User: The target is a MarR family winged helix-turn-helix transcriptional regulator from Negativibacillus.

Target sequence: MEQMDNLFSKYLSCLYREERKYLNRMLREQRLGSAAVRFMMYIYHNQGSNQKTVCSAMGIDEGLGTRVMRKLEEEGMIVRTNSPEDARSHLLQVTEKGEIFVQQCKQLQREFWKEVGGWLTEDQKQKVMQVMEQLAENAQQFNQQLAQKKEGGNKDGE

Starting minibinder sequence: SKKKITFTPEEVENLKEQARKYLPPEDAKEVIEMIEEAAKEGDNDALALLLVIIFLMGSAYASRQ

Predicted starting complex, target first:
């Protein structure tokens, strides 16, 4: 049990780095990289989010995030509009060109995972997907519980 | 409601075959021992996690080739 837990961290890190290398290579001519892919995927699925929320949700430094989003705006992939709730905050939306880029990125990701993981049967892939979804939910819940314990302050329980 | 993941004896043998084929030999040996122990105990949760481990390990190995 504990032996398997260490393997998860090891191989998740490896696969994250290798996919990053692949995306950086495939997007070199567009002068974009894996960070651009991650931001575009998030914004595409969460249109109307503000810049701070996007950086926070992705766990990425706001300085790096600002530079990546500025580049995406310059390339015509996203647009920023003023927030009705805070005129100094901008809401992010994907353009038509940005949607085409998102579909390109999805295709690149499909090719990567077909190459490295296409040896599983369809039934095995479904089981893997189900387990990975549960693990992601558990991780989010665990982090939420830790944040709540710090804010709520613990009372001596009986 | 989530479907419970289970493994038949045939599916357990398939897991071991996948480990032999797609993992480096020393890793395959260790993973196969874990599969056999989990199957002996009827531990479907452990088998499901081992399937994910096989996927991650085999994919990581393939990604560096």
């Amino acid at each position: 049990m504990e032996q398997m837990d260490n393997l998860f961290s090891k191989y998740l890190s490896c696969l994250y780095r290798e996919e990053r290398k692949y995306l950086n290579r495939m997007l070199r001519e567009q002068r974009l990289g894996s960070a651009a892919v991650r931001f575009m995927m998030y914004i595409y699925h969460n249109q109307g989010s503000n810049q701070k929320t996007v950086c926070s949700a992705m766990g990425i430094d706001e300085g790096l995030g600002t530079r990546v989003m500025r580049k995406l705006e310059e390339e015509g992939m996203i647009v920023r509009t003023n927030s009705p709730e805070d005129a100094r905050s901008h809401l992010l939306q994907v353009t038509e060109k940005g949607e085409i880029f998102v579909q390109q990125c999805k295709q690149l990701q499909r090719e990567f995972w077909k190459e490295v993981g296409g040896w599983l049967t369809e039934d095995q892939k479904q089981k893997v997907m189900q387990v990975m979804e549960q693990l992601a939910e558990n991780a989010q819940q665990f982090n939420q519980q830790l944040a709540q314990k710090k804010e709520g302050g613990n009372k001596d329980g009986e | 409601s989530k479907k419970k993941i289970t493994f038949t004896p045939e599916e357990v043998e398939n897991l071991k075959e996948q480990a032999r084929k797609y993992l480096p030999p020393e890793d395959a040996k260790e993973v196969i021992e874990m599969i056999e122990e989990a199957a002996k105990e009827g531990d479907n949760d452990a088998l499901a996690l081992l399937l994910v481990i096989i996927f991650l390990m085999g994919s990581a190995y393939a990604s560096r080739q």

Advisor: All structures and outcomes here are computed, not measured by experiment.

User: How does the binder's S59M variant bind the target compared with the starting design?

Advisor: It is predicted to bind far more weakly, so the starting design remains the incumbent, the best so far. S59, in the binder's third helix, rests against target L15 and V116 and hydrogen-bonds to the V116 backbone. The methionine variant cannot be placed reliably, so its contacts are unknown, but the longer side chain may not fit.

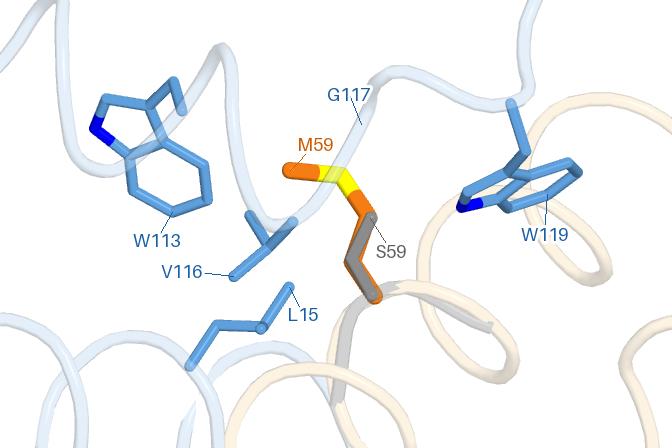
S59M, with the old side chain in gray, the new one in orange, and target residues including L15, V116 and W119 in blue. In every panel, a dashed line is a polar contact in that particular model; a bond that most other predictions lack is treated as absent in the text.

User: How does binding shift, if at all, with S59A?

Advisor: Predicted binding shifts upward, and this design becomes the incumbent. Alanine gives up the hydrogen bond but still touches target L15 and V116. A small nonpolar side chain seems to suit these hydrophobic neighbors better than a hydroxyl, which is costly to remove from water.

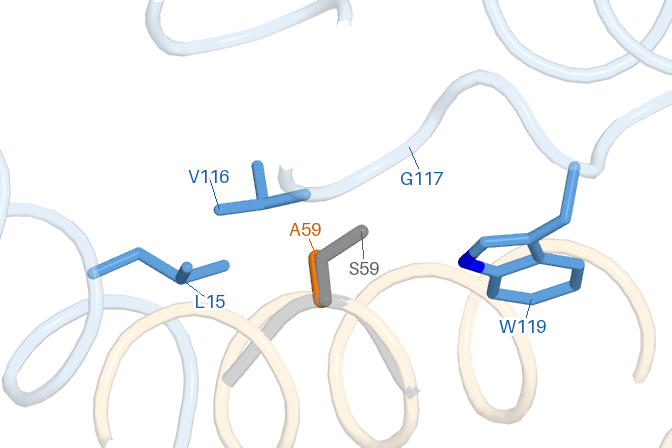
S59A beside target L15, V116, G117 and W119.

User: What is your verdict on K3E: a help, a hindrance, or neither?

Advisor: Neither, by the predictions, so the incumbent stays. This residue in the binder's opening loop hydrogen-bonds to target Q130 through its backbone. Glutamate does so just as lysine does, which may be why reversing the charge matters little.

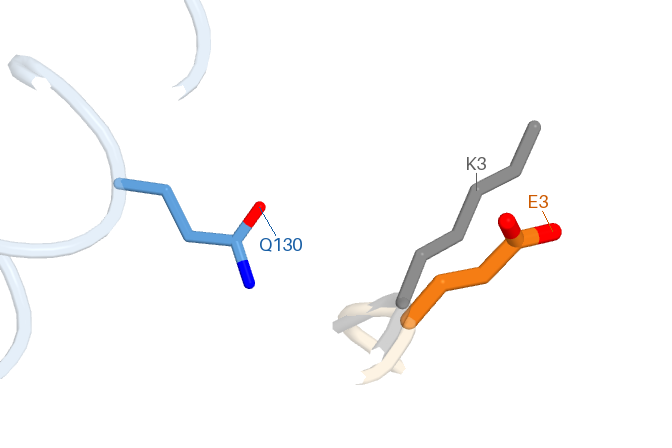
K3E beside target Q130.

User: Would the L56F variant bind better or worse than the incumbent?

Advisor: Far worse, as modelled, so L56 stays. From the third helix, leucine meets target F8, L12 and L15. Phenylalanine keeps these partners and also reaches target Y11 and M132. Touching more residues need not mean fitting better, and the rigid ring probably crowds a space that leucine already fills.

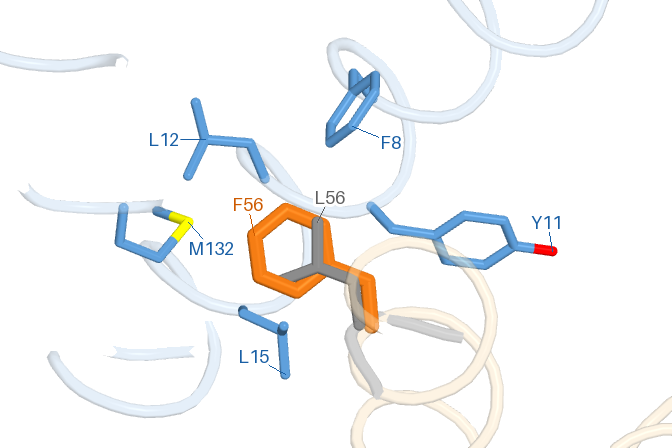
L56F among target F8, Y11, L12, L15 and M132.

User: Is binding lower or higher after L49W?

Advisor: Neither; predicted binding is essentially the same, and the mutation is not kept. L49, in the third helix, lies against target M4 and F8, and tryptophan adds target L135. Elsewhere, binder D27 and E30 pick up target M1, while binder L50, V52 and I53 lose target M4, V128 and L7, respectively. These gains and losses may cancel.

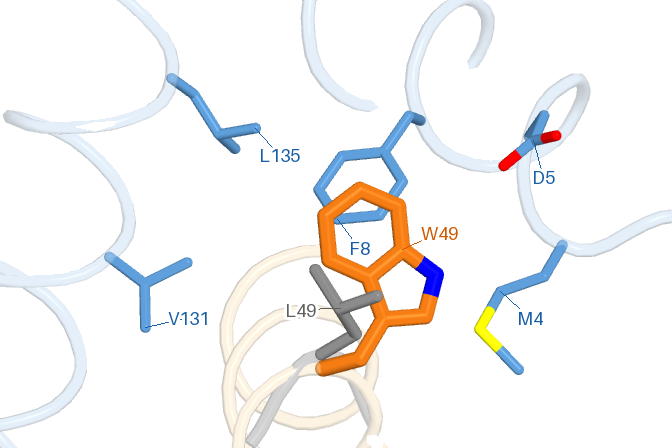
L49W with target M4, F8, V131 and L135.

User: Is D45N deleterious to binding?

Advisor: No, it is predicted to be neutral, and the incumbent stands. Neither side chain at this third-helix position makes lasting contact with the target. Binder Q18 gains a hydrogen bond to the backbone of target W119, without evident benefit.

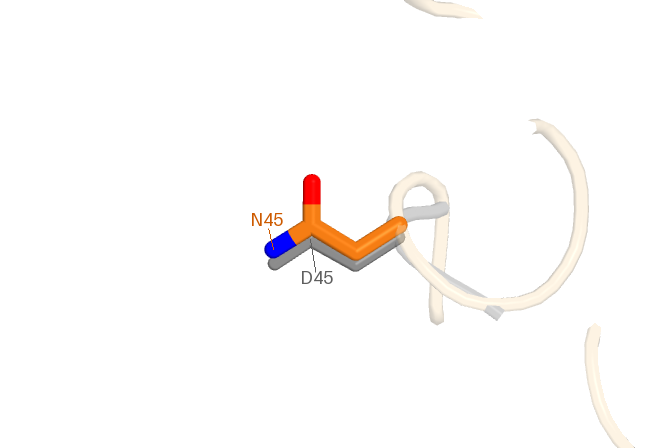
D45N, with no target residue near enough to be drawn.

User: Describe how the A62K variant binds compared with the incumbent.

Advisor: It is predicted to bind more tightly, so A62K joins S59A in the incumbent. Near the end of the third helix, alanine touches only target V116. Lysine keeps that contact, lies along target E115 and forms a salt bridge with it. Its long stem and positive tip plausibly suit a hydrophobic patch with an acidic edge. The hydrogen bond from binder Q18 to the target W119 backbone appears here too.

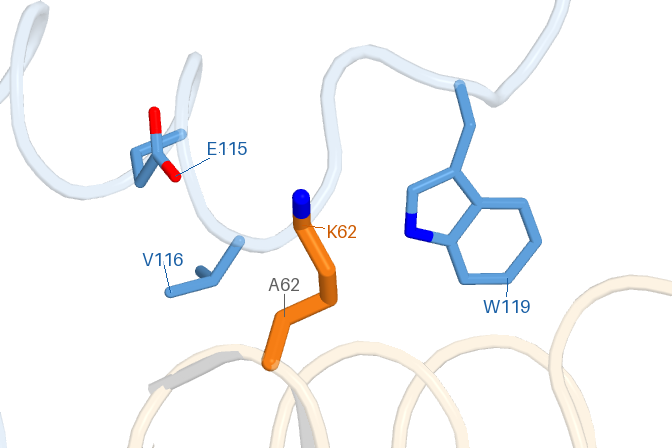
A62K beside target E115, V116 and W119.

User: How does binding shift, if at all, when K3E is made in this incumbent?

Advisor: Computed binding hardly shifts, so K3 stays. The backbone hydrogen bond to target Q130 again survives. Elsewhere, binder R64 comes near the similarly charged target R17, and binder Q18 loses its bond to the target W119 backbone, with little net effect.

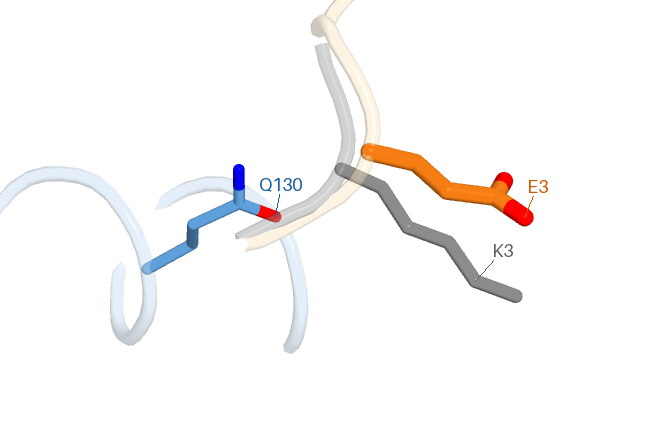
K3E with target Q130.

User: Are Y22H, V31I and S63A together a help, a hindrance, or neither?

Advisor: A predicted help, and all three pass into the incumbent. In the binder's first helix, histidine leans on target W119 as tyrosine does. Position 31, in the second helix, has no persistent target contact either way. In the third helix, alanine keeps serine's contact with target E18. These unchanged contacts do not explain the gain, and no single mutation can take the credit.

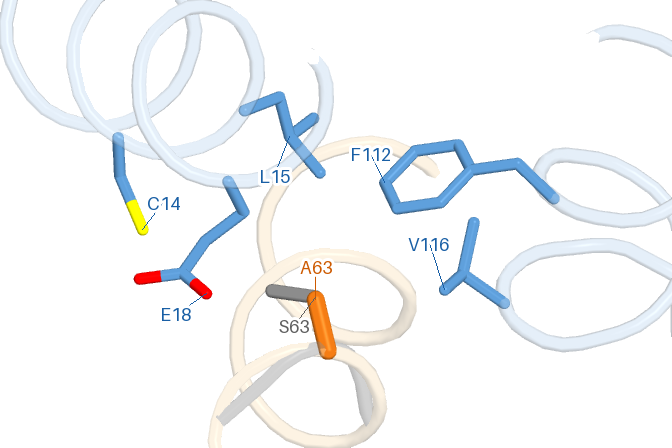
S63A with target C14, L15, E18, F112 and V116.

User: Would the H22Q variant bind better or worse than the incumbent?

Advisor: Neither; it is expected to bind about the same, and H22 stays. Glutamine still touches target W119, so an aromatic ring seems unnecessary here. Binder F55 also reaches W119, while binder K2 loses its salt bridge to target E137 and binder K62 no longer lies against target E115.

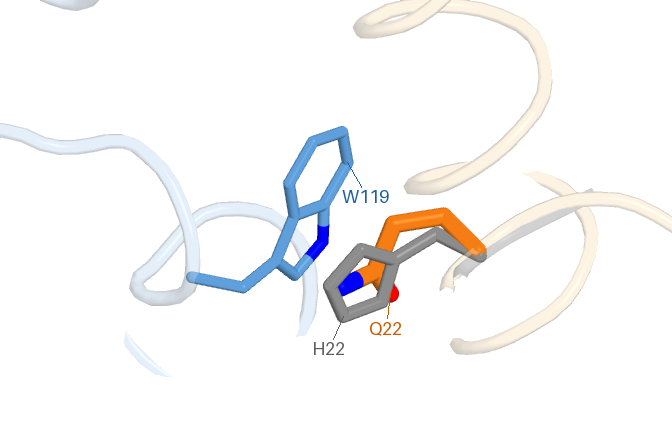
H22Q beside target W119.

User: Is binding lower or higher after I53L?

Advisor: Essentially the same in the prediction, so I53 stays. This third-helix isoleucine touches target M4, L7 and F8, and leucine keeps only M4 and L7. Binder V52 gains target M132, while the salt bridge from binder K2 to target E137 disappears. The site appears to tolerate a different hydrophobic shape of equal size.

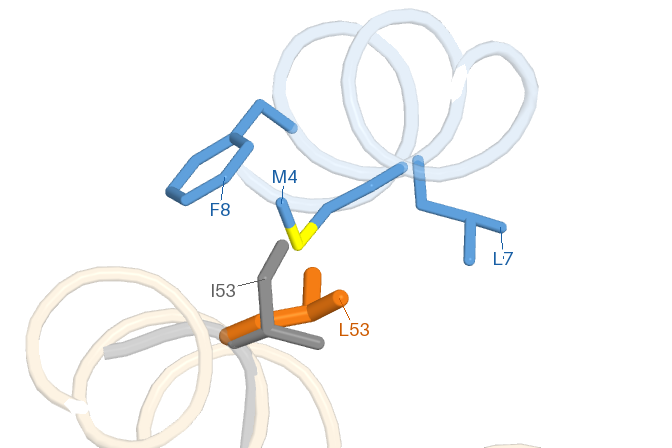
I53L with target M4, L7 and F8.

User: Is Q18M deleterious to binding?

Advisor: No, its computed effect is neutral, and the incumbent is unchanged. Q18, in the first helix, rests on target W119 and hydrogen-bonds to its backbone and to target Q124. Methionine touches both without those bonds, so nonpolar contact may compensate. Binder F55 also gains W119, while binder T6 and F7 lose target K127 and binder K2 loses target E137.

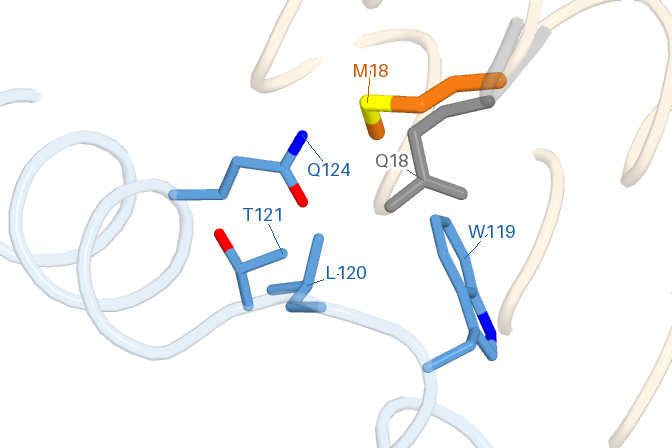
Q18M beside target W119, L120, T121 and Q124.

User: Describe how the A59T variant binds compared with the incumbent.

Advisor: It is predicted to bind more weakly, so A59 stays. Threonine keeps target L15 and V116 and adds W119, but binder F55 loses target W113 and G117, and binder I53 loses target L7. The branched, polar side chain may disturb how the third helix sits. Together with serine and methionine, this suggests a tight, nonpolar site.

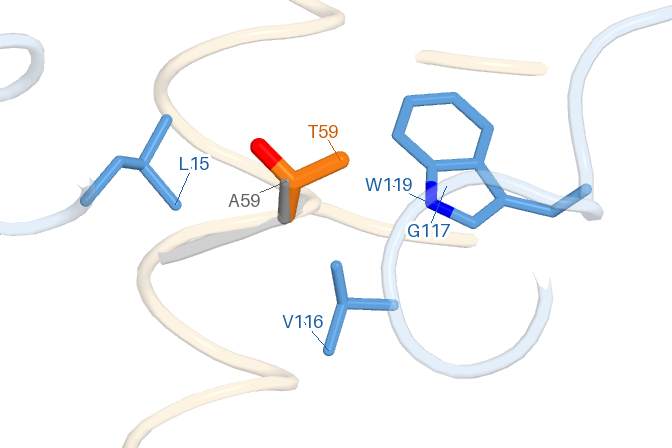
A59T with target L15, V116, G117 and W119.

User: How does binding shift, if at all, with D43A, V52A and I54K together?

Advisor: Predicted binding shifts sharply downward, and none is kept. Binder D43, in a loop, only grazes target M1, and alanine has no lasting contact. In the third helix, V52A keeps target F8 and V131 but loses V128, while I54K puts a charged side chain where isoleucine meets target W119. Binder K3 also loses its bond to target Q130, though binder E30 and M34 gain target Q3. A cavity or a partly buried charge could be responsible, but this design cannot separate the mutations.

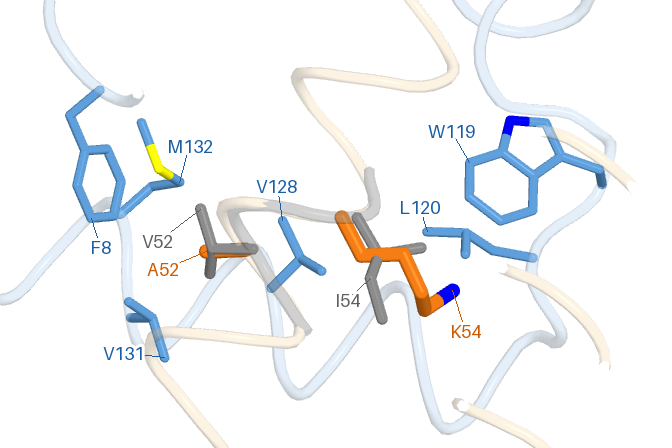
V52A and I54K with target F8, W119, V128 and V131.

User: What is your verdict on L51Y: a help, a hindrance, or neither?

Advisor: A large predicted hindrance, so L51 stays. Both side chains reach from the third helix to target Q124, K127 and V128, so the local contacts do not explain the drop. The bulkier tyrosine may displace the binder's opening loop, where K2 loses its salt bridge to target E137 and K3 its hydrogen bond to target Q130. New contacts elsewhere with target M1, M132 and L135 do not rescue it.

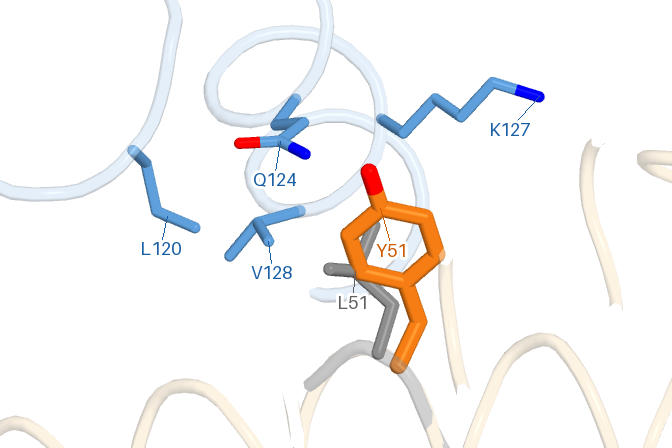
L51Y among target L120, Q124, K127 and V128.

User: Would a design with K3P, H22Q and R64Q bind better or worse than the incumbent?

Advisor: Neither; modelled binding is about the same, and the incumbent stays. Proline, which has no backbone NH, loses the hydrogen bond to target Q130 and only brushes it. Binder Q22 keeps histidine's contact with target W119, which binder F55 now also touches. At the end of the third helix, Q64 meets target C14 and E18 as arginine does.

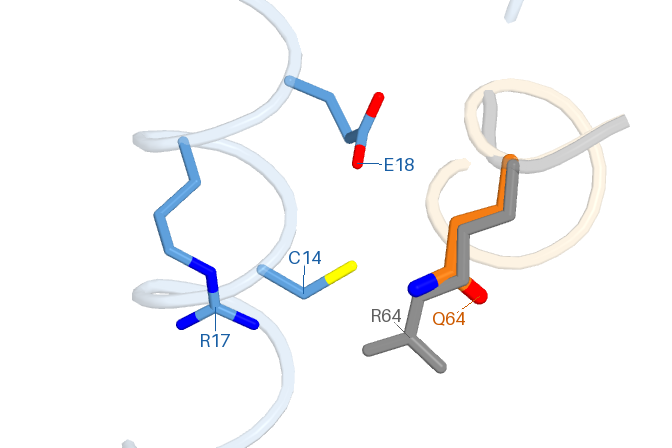
R64Q beside target C14, R17 and E18.

User: Which design is best overall?

Advisor: The one carrying Y22H, V31I, S59A, A62K and S63A. It is predicted to bind far better than the starting design, and its interface is modelled with confidence.

Final sequence: SKKKITFTPEEVENLKEQARKHLPPEDAKEIIEMIEEAAKEGDNDALALLLVIIFLMGAAYKARQ

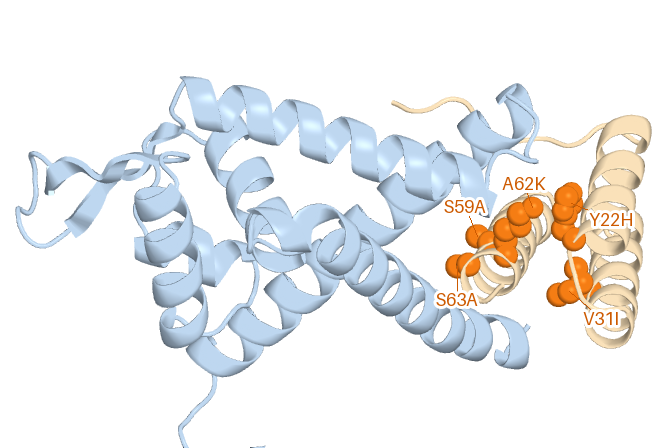
The final complex, with the target in pale blue, the binder in pale orange, and side chains that differ from the start as orange spheres.

User: What does this target want from a binder?

Advisor: The predictions favor a closely fitted hydrophobic third helix. Binder L49, L50, I53, L56, M57 and A60 cover the target helix from M4 to L15, while binder L51, V52, I54 and F55 meet target residues between W113 and V131. Alanine fares best of the residues tried at binder position 59, leucine suits 51 and 56, and lysine at 62 helps beside target E115. Binder H22, I31 and A63 are supported only as a group, and positions 3, 18, 22, 45, 49 and 53 accept the single mutations tried without benefit.

The predictions argue against larger or polar side chains at binder position 59, tyrosine at 51, phenylalanine at 56, and the combination that includes shrinking V52 and charging I54. They favor a snug, nonpolar center with a complementary charge at its edge.